Scientist: The target is a Dabb family protein from Actinomycetes, possibly just one domain. The site is mostly helical, with a contribution from a strand, and the binder is a nanobody.

Target: MVTFVLKDGTSDAAIQEVEKALGKLPDLIPELLDYQFGRDLGLNEKNGGFAATAVVAKPEDVFVYLDHPEHVRVSRELLGPHVAHKLAVQFEIDASPRPTAGRTS

Starting binder: QVQLVESGGALVQPGGSLRLSCAASGFEVILNNMRWYRQAPGKEREWVAGMLGLLGVTSYEDSVKGRFTISRDDARNTVYLQMNSLKPEDTAVYYCNVDTDLDYWGQGTQVTVSS

Here is the predicted structure of the unmutated complex.
């Protein structure tokens, strides 16, 4: 999971180009089990501007995604020029089913 | 002030071995996902091997699996690439890297495998 703070003056067209390019990655990277990304909804003034999440089966598959030539190109050439800061987290997803605790009230 | 200095590149015969080193400063290799890349003349820079920071899990590009081994020496803040059974197709400038989104590349080290 990664969140980005975008530079002032980043155009909607620039981000749409990023989204179009990222949307192709699931077809190119079979190890990418789930992939979601998008522009911040503007619900809080301290939010970042863009985020992406990727799910892979094994920790080492992180390199298959992050270092994939098309991901590197999009990150460096399309998104990177507009990024002020980023914060990334990698964490394990528990495969065990959870109770749906919030649905009974 | 991130710096990466690759060394150990040489001219070798097919089937030979080399060990590349990457001395890092400005960050801790144990806390970062370290990679080796290579670039042959007229080709794109390609990922070769990686090691996850705290987990230490390794991954390799298919053509080098079983021949190349990434390792690190945390006390020396240094990453290594042991290259065995070298082939002419392994001829390239080799780079280590800590973050593909940022331009923290070293100068590279030339590996030449003569046919």
């Amino acid at each position: 999971m990664v969140t980005f703070v975008l530079k002032d003056g980043t155009s909607d067209a620039a981000i749409q180009e990023v989204e179009k390019a990222l949307g192709k990655l699931p077809d190119l990277i079979p190890e990418l089990l789930d992939y979601q990304f998008g522009r911040d909804l503007g619900l809080n003034e301290k939010n970042g501007g863009f985020a992406a999440t990727a799910v892979v089966a094994k920790p080492e598959d992180v390199f298959v995604y992050l270092d994939h030539p098309e991901h590197v190109r999009v990150s460096r050439e399309l998104l990177g020029p507009h990024v002020a800061h980023k914060l990334a987290v990698q964490f394990e997803i528990d495969a065990s089913p959870r109770p749906t605790a919030g649905r009974t009230s | 002030q991130v710096q990466l200095v690759e060394s150990g590149g040489a001219l070798v015969q097919p089937g030979g071995s080399l060990r590349l080193s990457c001395a890092a400063s400005g960050f801790e290799v144990i806390l970062n996902n370290m990679r080796w890349y290579r670039q042959a003349p007229g080709k794109e820079r390609e990922w070769v091997a990686g090691m996850l920071g705290l987990l230490g899990v390794t991954s390799y590009e298919d053509s080098v699996k079983g021949r190349f081994t990434i390792s690190r020496d945390d006390a020396r803040n240094t990453v290594y690439l042991q290259m065995n059974s070298l082939k002419p197709e392994d001829t390239a400038v080799y780079y280590c890297n800590v973050d593909t989104d940022l331009d923290y590349w070293g100068q590279g080290t030339q590996v030449t495998v003569s046919s």

Colleague: Numbering runs sequentially along each chain, not by an antibody scheme. All structures and outcomes here are computed, not measured. Each mutant is built on the incumbent, the best design so far, and compared with it.

Scientist: Binder N33, R35 and L52 all touch target F63; R35 also salt-bridges target D67, and L52 touches target P59. Does N33W/R35W/L52Y sacrifice predicted binding strength?

Colleague: Yes, heavily. No reliable pose emerges. Three aromatics may crowd F63, and the charge pairing with D67 is gone.

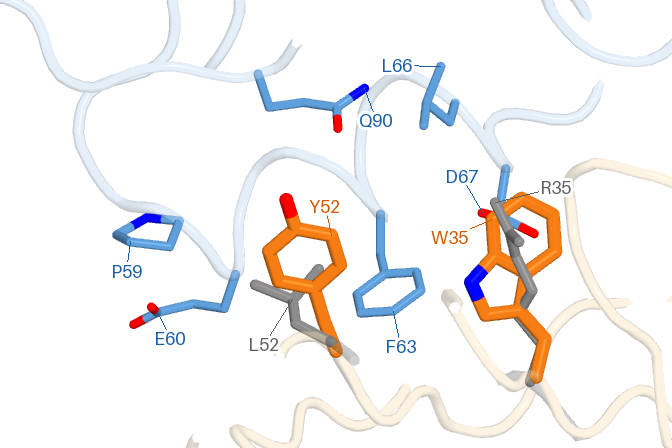
L52Y and R35W overlaid on the earlier pose near target P59, F63 and D67, with old side chains gray, new ones orange and target residues blue. Dashes in these pictures mark polar contacts in a single prediction; some don't hold up in repeat predictions, and the text doesn't count them.

Scientist: Binder L52 rests on target P59 and F63, T100 grazes target L66, D67 and V72, and D101 pairs with target K86. Is predicted binding worse or better with L52F/T100V/D101L?

Colleague: Much worse, with no dependable placement. Added bulk or lost charge could be responsible.

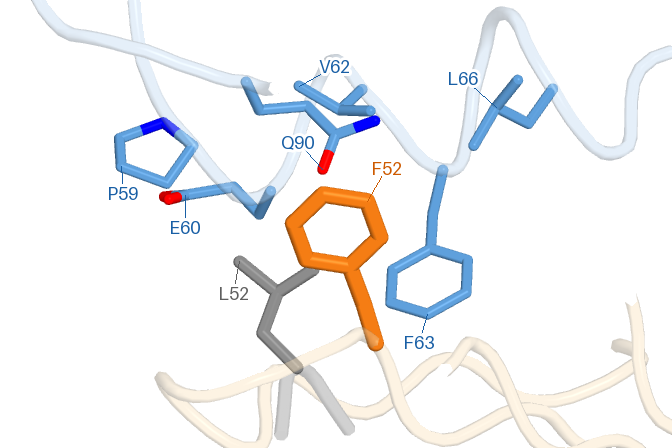
L52F near target P59 and F63.

Scientist: Binder V57, in CDR2, lies against target E60. Will V57T let the binder engage more strongly?

Colleague: Yes, more strongly in the prediction, so it becomes the incumbent. Threonine keeps the contact and hydrogen-bonds to E60, probably suiting a carboxylate better than valine does. Binder L52 and S59 gain contact with E60, though binder D99 loses its salt bridge to target K86.

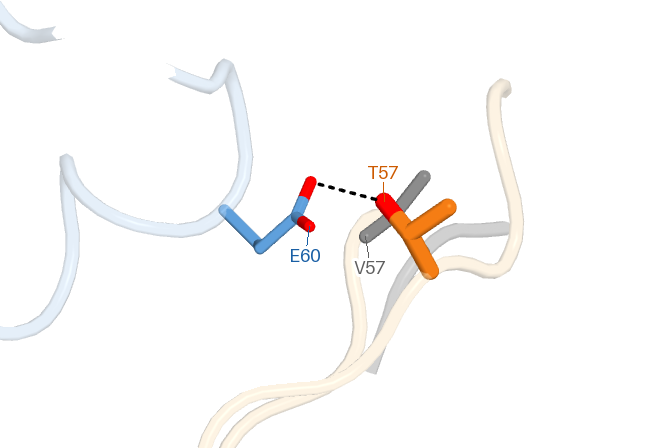
V57T beside target E60.

Scientist: Binder T57 hydrogen-bonds to target E60, D101 pairs with target K86, and L102 has no consistent partner. Does T57I/D101L/L102N weaken or strengthen the association?

Colleague: It is predicted to weaken it sharply, leaving the pose uncertain. Removing two polar interactions is a plausible cause.

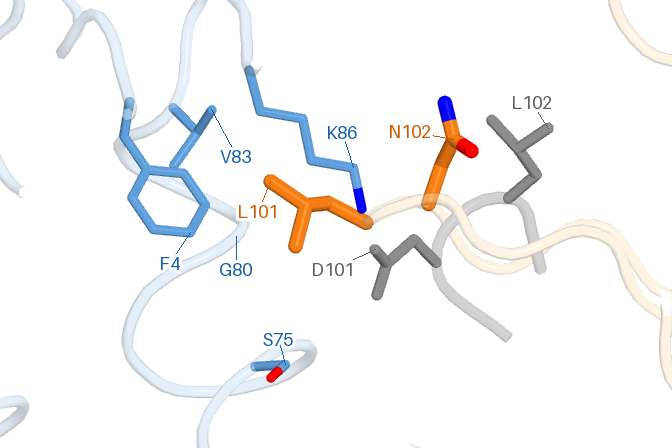
D101L and L102N near target S75 and K86.

Scientist: Imagine changing only that unengaged CDR3 leucine, with L102F. How would affinity compare?

Colleague: Predicted affinity is lower. Phenylalanine finds no consistent partner either, so the contacts don't explain the drop.

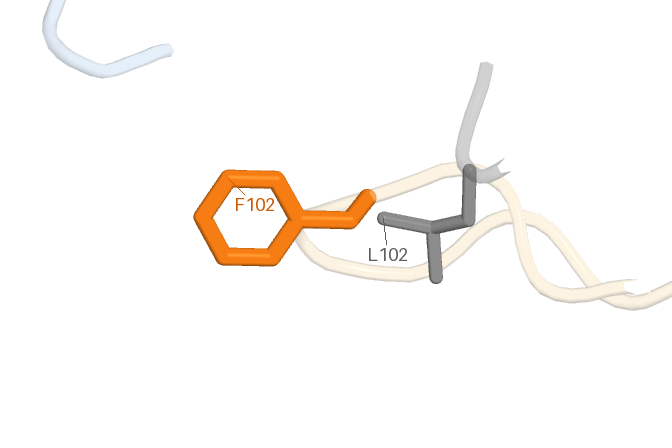
L102F, with no target residue close enough to draw.

Scientist: Binder N33 touches target F63, L52 covers target P59, E60 and F63, and T100 now has no steady contact. Does N33G/L52F/T100Y cost binding strength?

Colleague: Yes, the predicted loss is large, with no trustworthy pose. L52F recurs, but never alone, so its part is unclear.

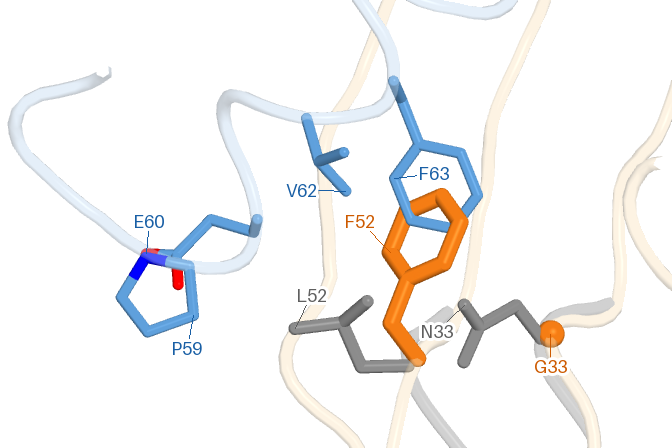
L52F and N33G overlaid on the earlier pose near target P59 and F63.

Scientist: Binder G50 grazes target F63, T57 hydrogen-bonds to target E60, and T58 brushes E60. Worse or better with G50T/T57I/T58N?

Colleague: Far worse in the model, which cannot place the binder reliably. Isoleucine cannot make that hydrogen bond, and threonine may crowd F63.

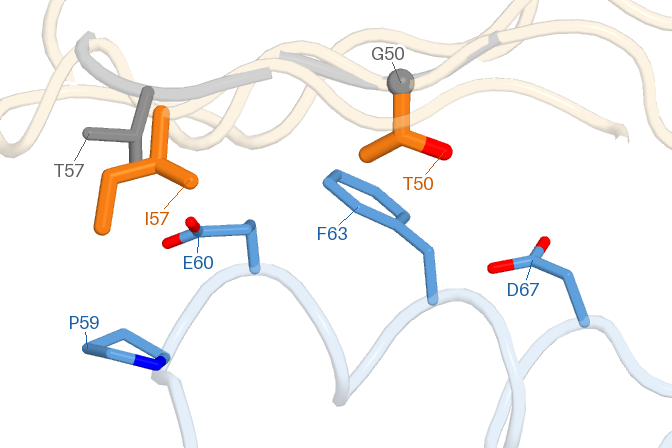
T57I and G50T overlaid on the earlier pose near target E60 and F63.

Scientist: Binder N33 and G50 border target F63, while D101 pairs with target K86. Will N33T/G50A/D101Y give stronger engagement?

Colleague: No, predicted engagement is much weaker and the pose unresolved. Crowding near F63 or the missing acid might explain it.

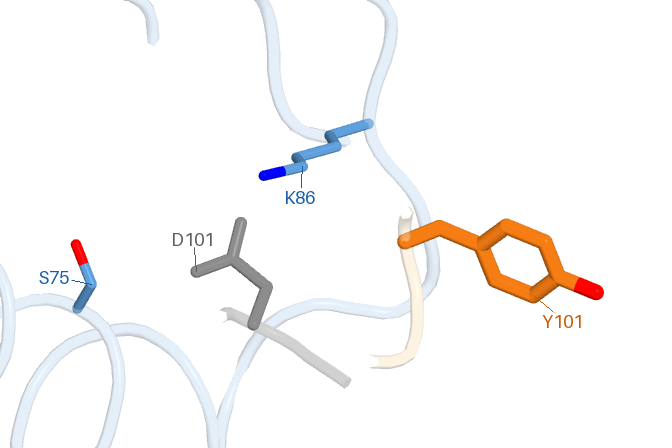
D101Y overlaid on the earlier pose near target S75 and K86.

Scientist: Binder L55 touches target P59, T58 skims target E60, and S59 meets target E60 and F63. Does L55Y/T58P/S59I weaken or strengthen the association?

Colleague: It weakens greatly in the prediction, without a settled pose. Proline may distort CDR2, or the larger side chains may not fit.

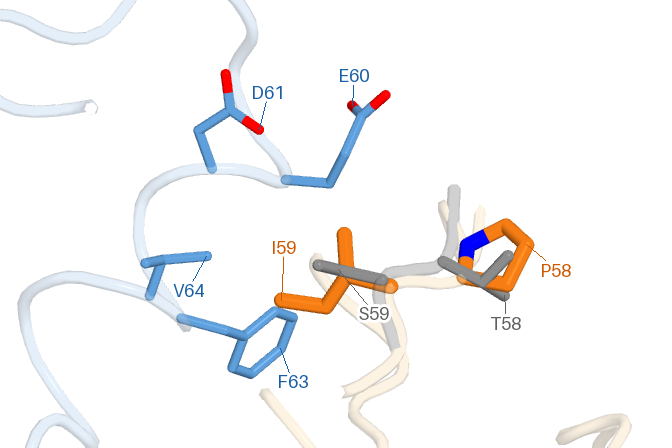
S59I and T58P overlaid on the earlier pose near target E60 and F63.

Scientist: Binder I30 has no steady contact, N33 touches target F63, and D101 pairs with target K86. How would affinity compare with I30E/N33M/D101E?

Colleague: Predicted affinity is higher, making this the incumbent. M33 reaches target V62 as well as F63, E101 keeps the salt bridge, and E30 stays unengaged. Flexible, nonpolar methionine plausibly suits that hydrophobic patch, but no swap is isolated.

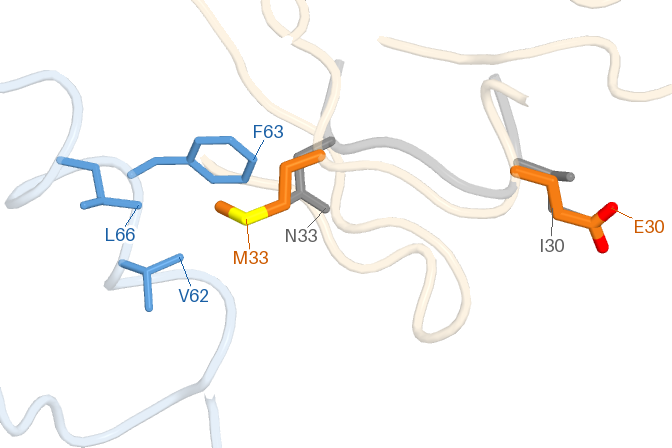
N33M and I30E, with target V62, F63 and L66.

Scientist: Binder R35 lies on target F63 and salt-bridges target D67, L55 touches target P59, and S59 meets target E60 and F63. Does R35T/L55M/S59D sacrifice strength?

Colleague: Yes, a great deal, by prediction. T35 keeps F63 but loses D67, M55 keeps P59, and D59 makes only glancing contacts. Binder M33 trades F63 for target L66, and binder T57 loses its hydrogen bond. The missing salt bridge and an acid beside E60 probably hurt.

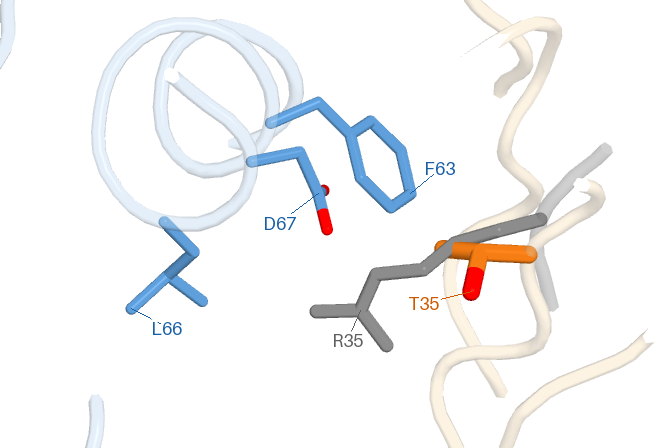
R35T near target F63, L66 and D67.

Scientist: Binder D103 salt-bridges target R76. Is binding worse or better with D103E?

Colleague: Neither; the prediction is about the same, and the incumbent stays. Glutamate keeps the bridge, so either length seems to serve.

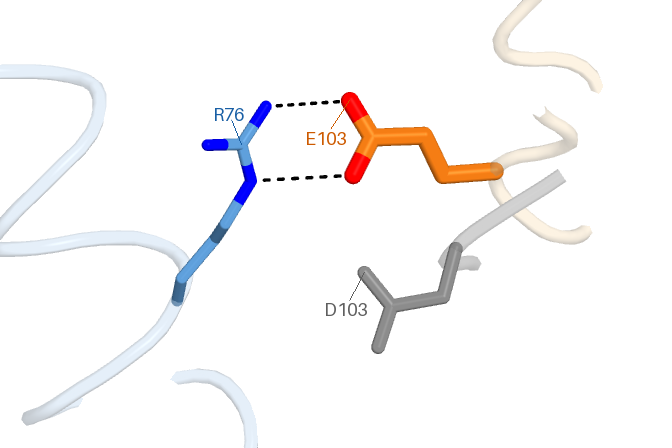
D103E beside target R76, with the old binder overlaid on the new pose.

Scientist: Binder G50 only skims target F63. Will G50L let it engage more strongly?

Colleague: No, far less strongly in the model, with no credible pose. This single swap suggests there is no room for leucine.

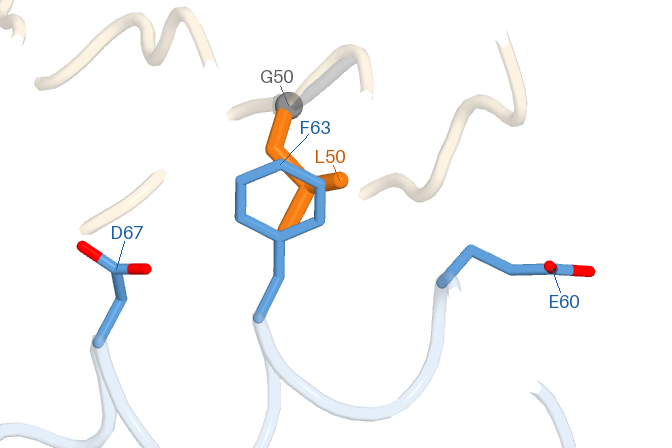
G50L overlaid on the earlier pose near target F63 and D67.

Scientist: Binder T57 hydrogen-bonds to target E60, T100 now brushes target D67, and D103 pairs with target R76. Does T57N/T100L/D103E weaken or strengthen the association?

Colleague: It is predicted to strengthen it, and all three swaps enter the incumbent. N57 keeps the hydrogen bond, E103 keeps the bridge, and L100 grazes target K86. D103E alone changes little, which points toward the other two, though the contacts don't settle why.

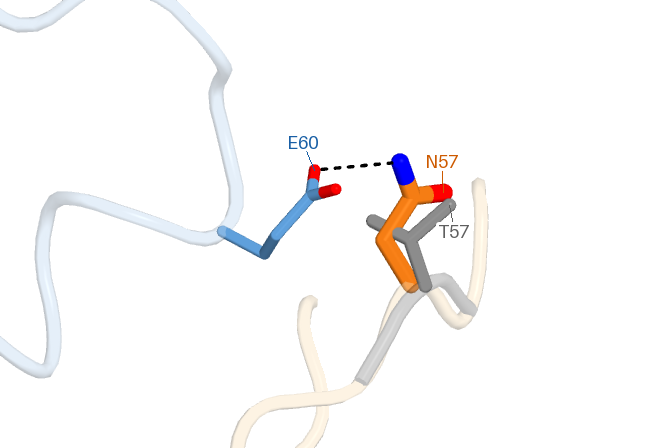
T57N beside target E60.

Scientist: Imagine only N57V, replacing the binder asparagine that hydrogen-bonds to target E60. How would affinity compare?

Colleague: Predicted affinity is lower. Valine still touches E60 but loses the hydrogen bond. Together with V57T, that suggests this position needs a donor.

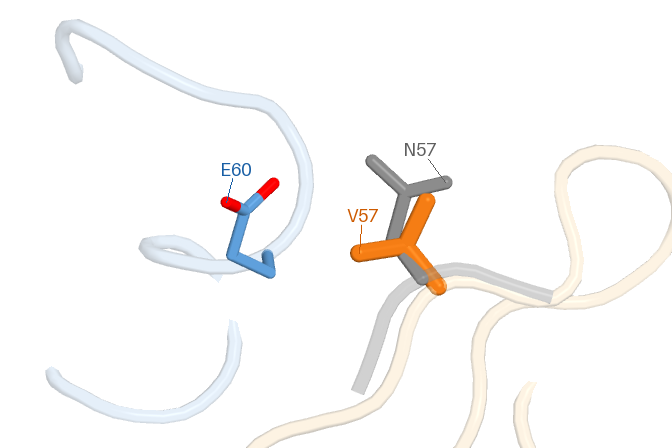
N57V beside target E60.

Scientist: Binder R35 contacts target F63 and pairs with target D67. Binder D99 is again paired with target K86, which L100 grazes. Does R35Y/D99S/L100D sacrifice strength?

Colleague: Yes, the predicted loss is severe. Y35 touches both residues without a salt bridge. S99 disengages, D100 takes over K86, and binder E103 loses its bridge to target R76. One new charge pair apparently cannot offset those lost.

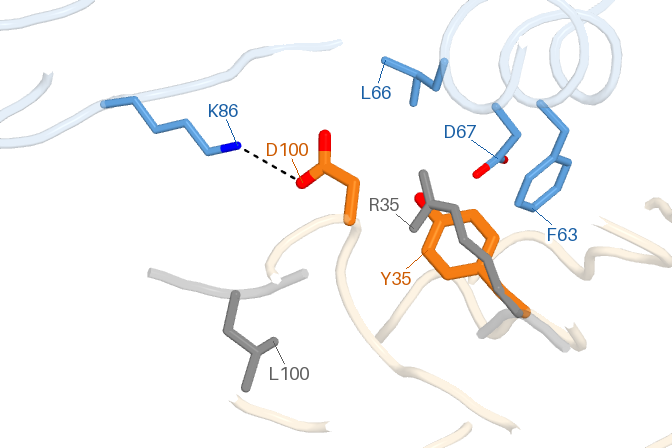
R35Y and L100D near target F63, D67 and K86.

Scientist: Binder G50, L52 and S59 flank target F63; L52 and S59 also touch target E60, and L52 target P59. Worse or better with G50A/L52V/S59T?

Colleague: Far worse in the prediction, with placement uncertain. Even modest reshaping may spoil the fit around F63.

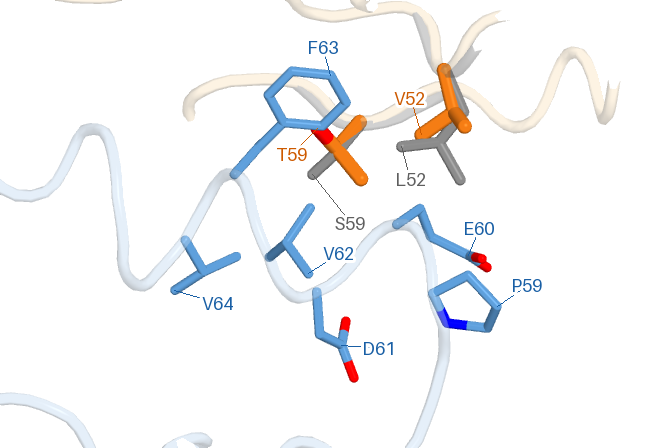
L52V and S59T overlaid on the earlier pose near target P59, E60 and F63.

Scientist: Binder M34 brushes target F63, R35 touches F63 and pairs with target D67, and D99 pairs with target K86. Will M34Y/R35Q/D99E give stronger engagement?

Colleague: No, predicted engagement falls steeply. Y34 still only brushes F63, and E99 keeps the bridge and adds packing. Binder Q35 and W47 hydrogen-bond to D67, while binder M33 loses target V62. Neutral hydrogen bonds may not replace arginine's charge, though tyrosine could also disturb the nanobody's core.

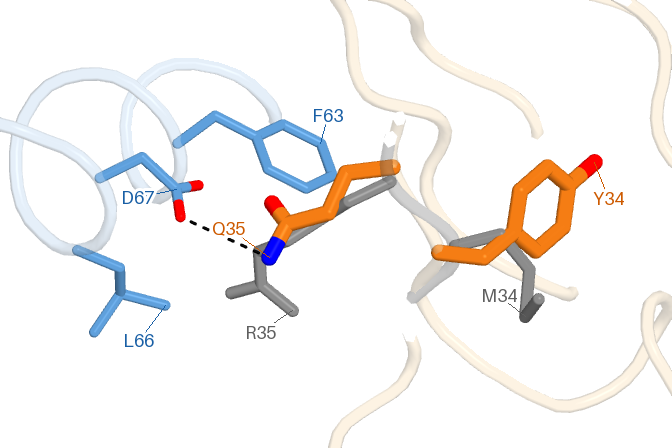
R35Q and M34Y near target F63 and D67.

Scientist: Back to binder G50, grazing target F63. Does G50S weaken or strengthen the association?

Colleague: It weakens drastically in the model, and no reliable pose remains. Even serine seems too large, or the backbone may need glycine's flexibility.

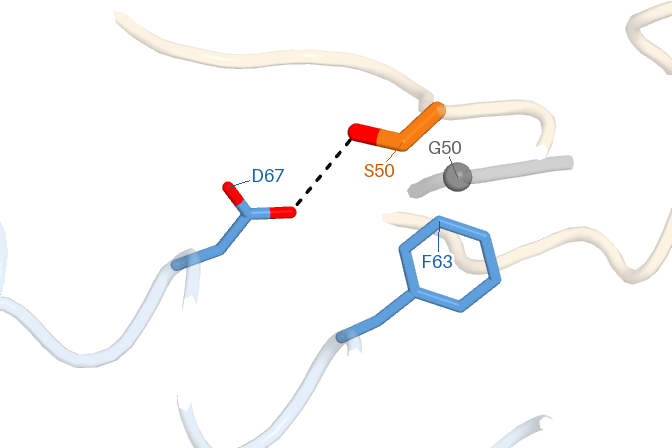
G50S overlaid on the earlier pose near target F63 and D67.

Scientist: Which design is best overall?

Colleague: The one carrying I30E/N33M/V57N/T100L/D101E/D103E relative to the start. Its predicted binding is far better, and its modelled interface is confident.

Final binder: QVQLVESGGALVQPGGSLRLSCAASGFEVELNMMRWYRQAPGKEREWVAGMLGLLGNTSYEDSVKGRFTISRDDARNTVYLQMNSLKPEDTAVYYCNVDLELEYWGQGTQVTVSS

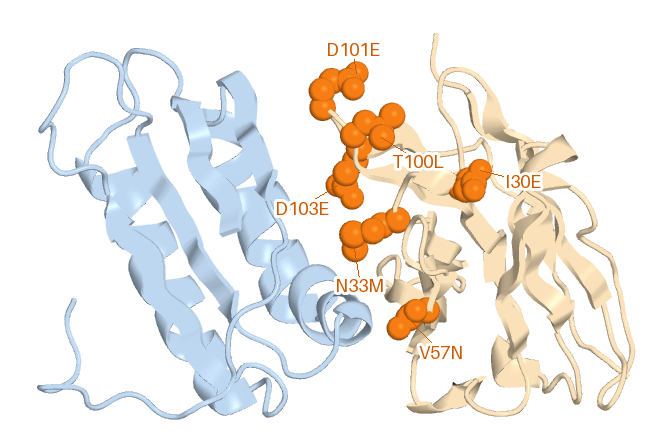
The final complex, target pale blue and binder pale orange, with side chains that differ from the start as orange spheres.

Scientist: What does this target want from a binder?

Colleague: The predictions favor a close fit around target F63, supplied by binder M33, R35, W47, L52 and S59, with glycine at 50. Methionine at 33 also reaches target V62, and L52 covers target P59.

Around that patch, they favor complementary polar groups: arginine at binder 35 and the Y37 hydroxyl for target D67, and a donor such as asparagine or threonine at 57 for target E60. CDR3 acids face the basic residues, binder D99 meeting target K86 and either acid at 103 meeting target R76, which binder W105 also touches. Binder E101's bridge to K86 is not among the final contacts.

They disfavor a side chain at 50, valine at 57 and phenylalanine at 102. Replacing R35 or L52, or removing the acid at 101, also looks risky, although that evidence comes only from combined swaps.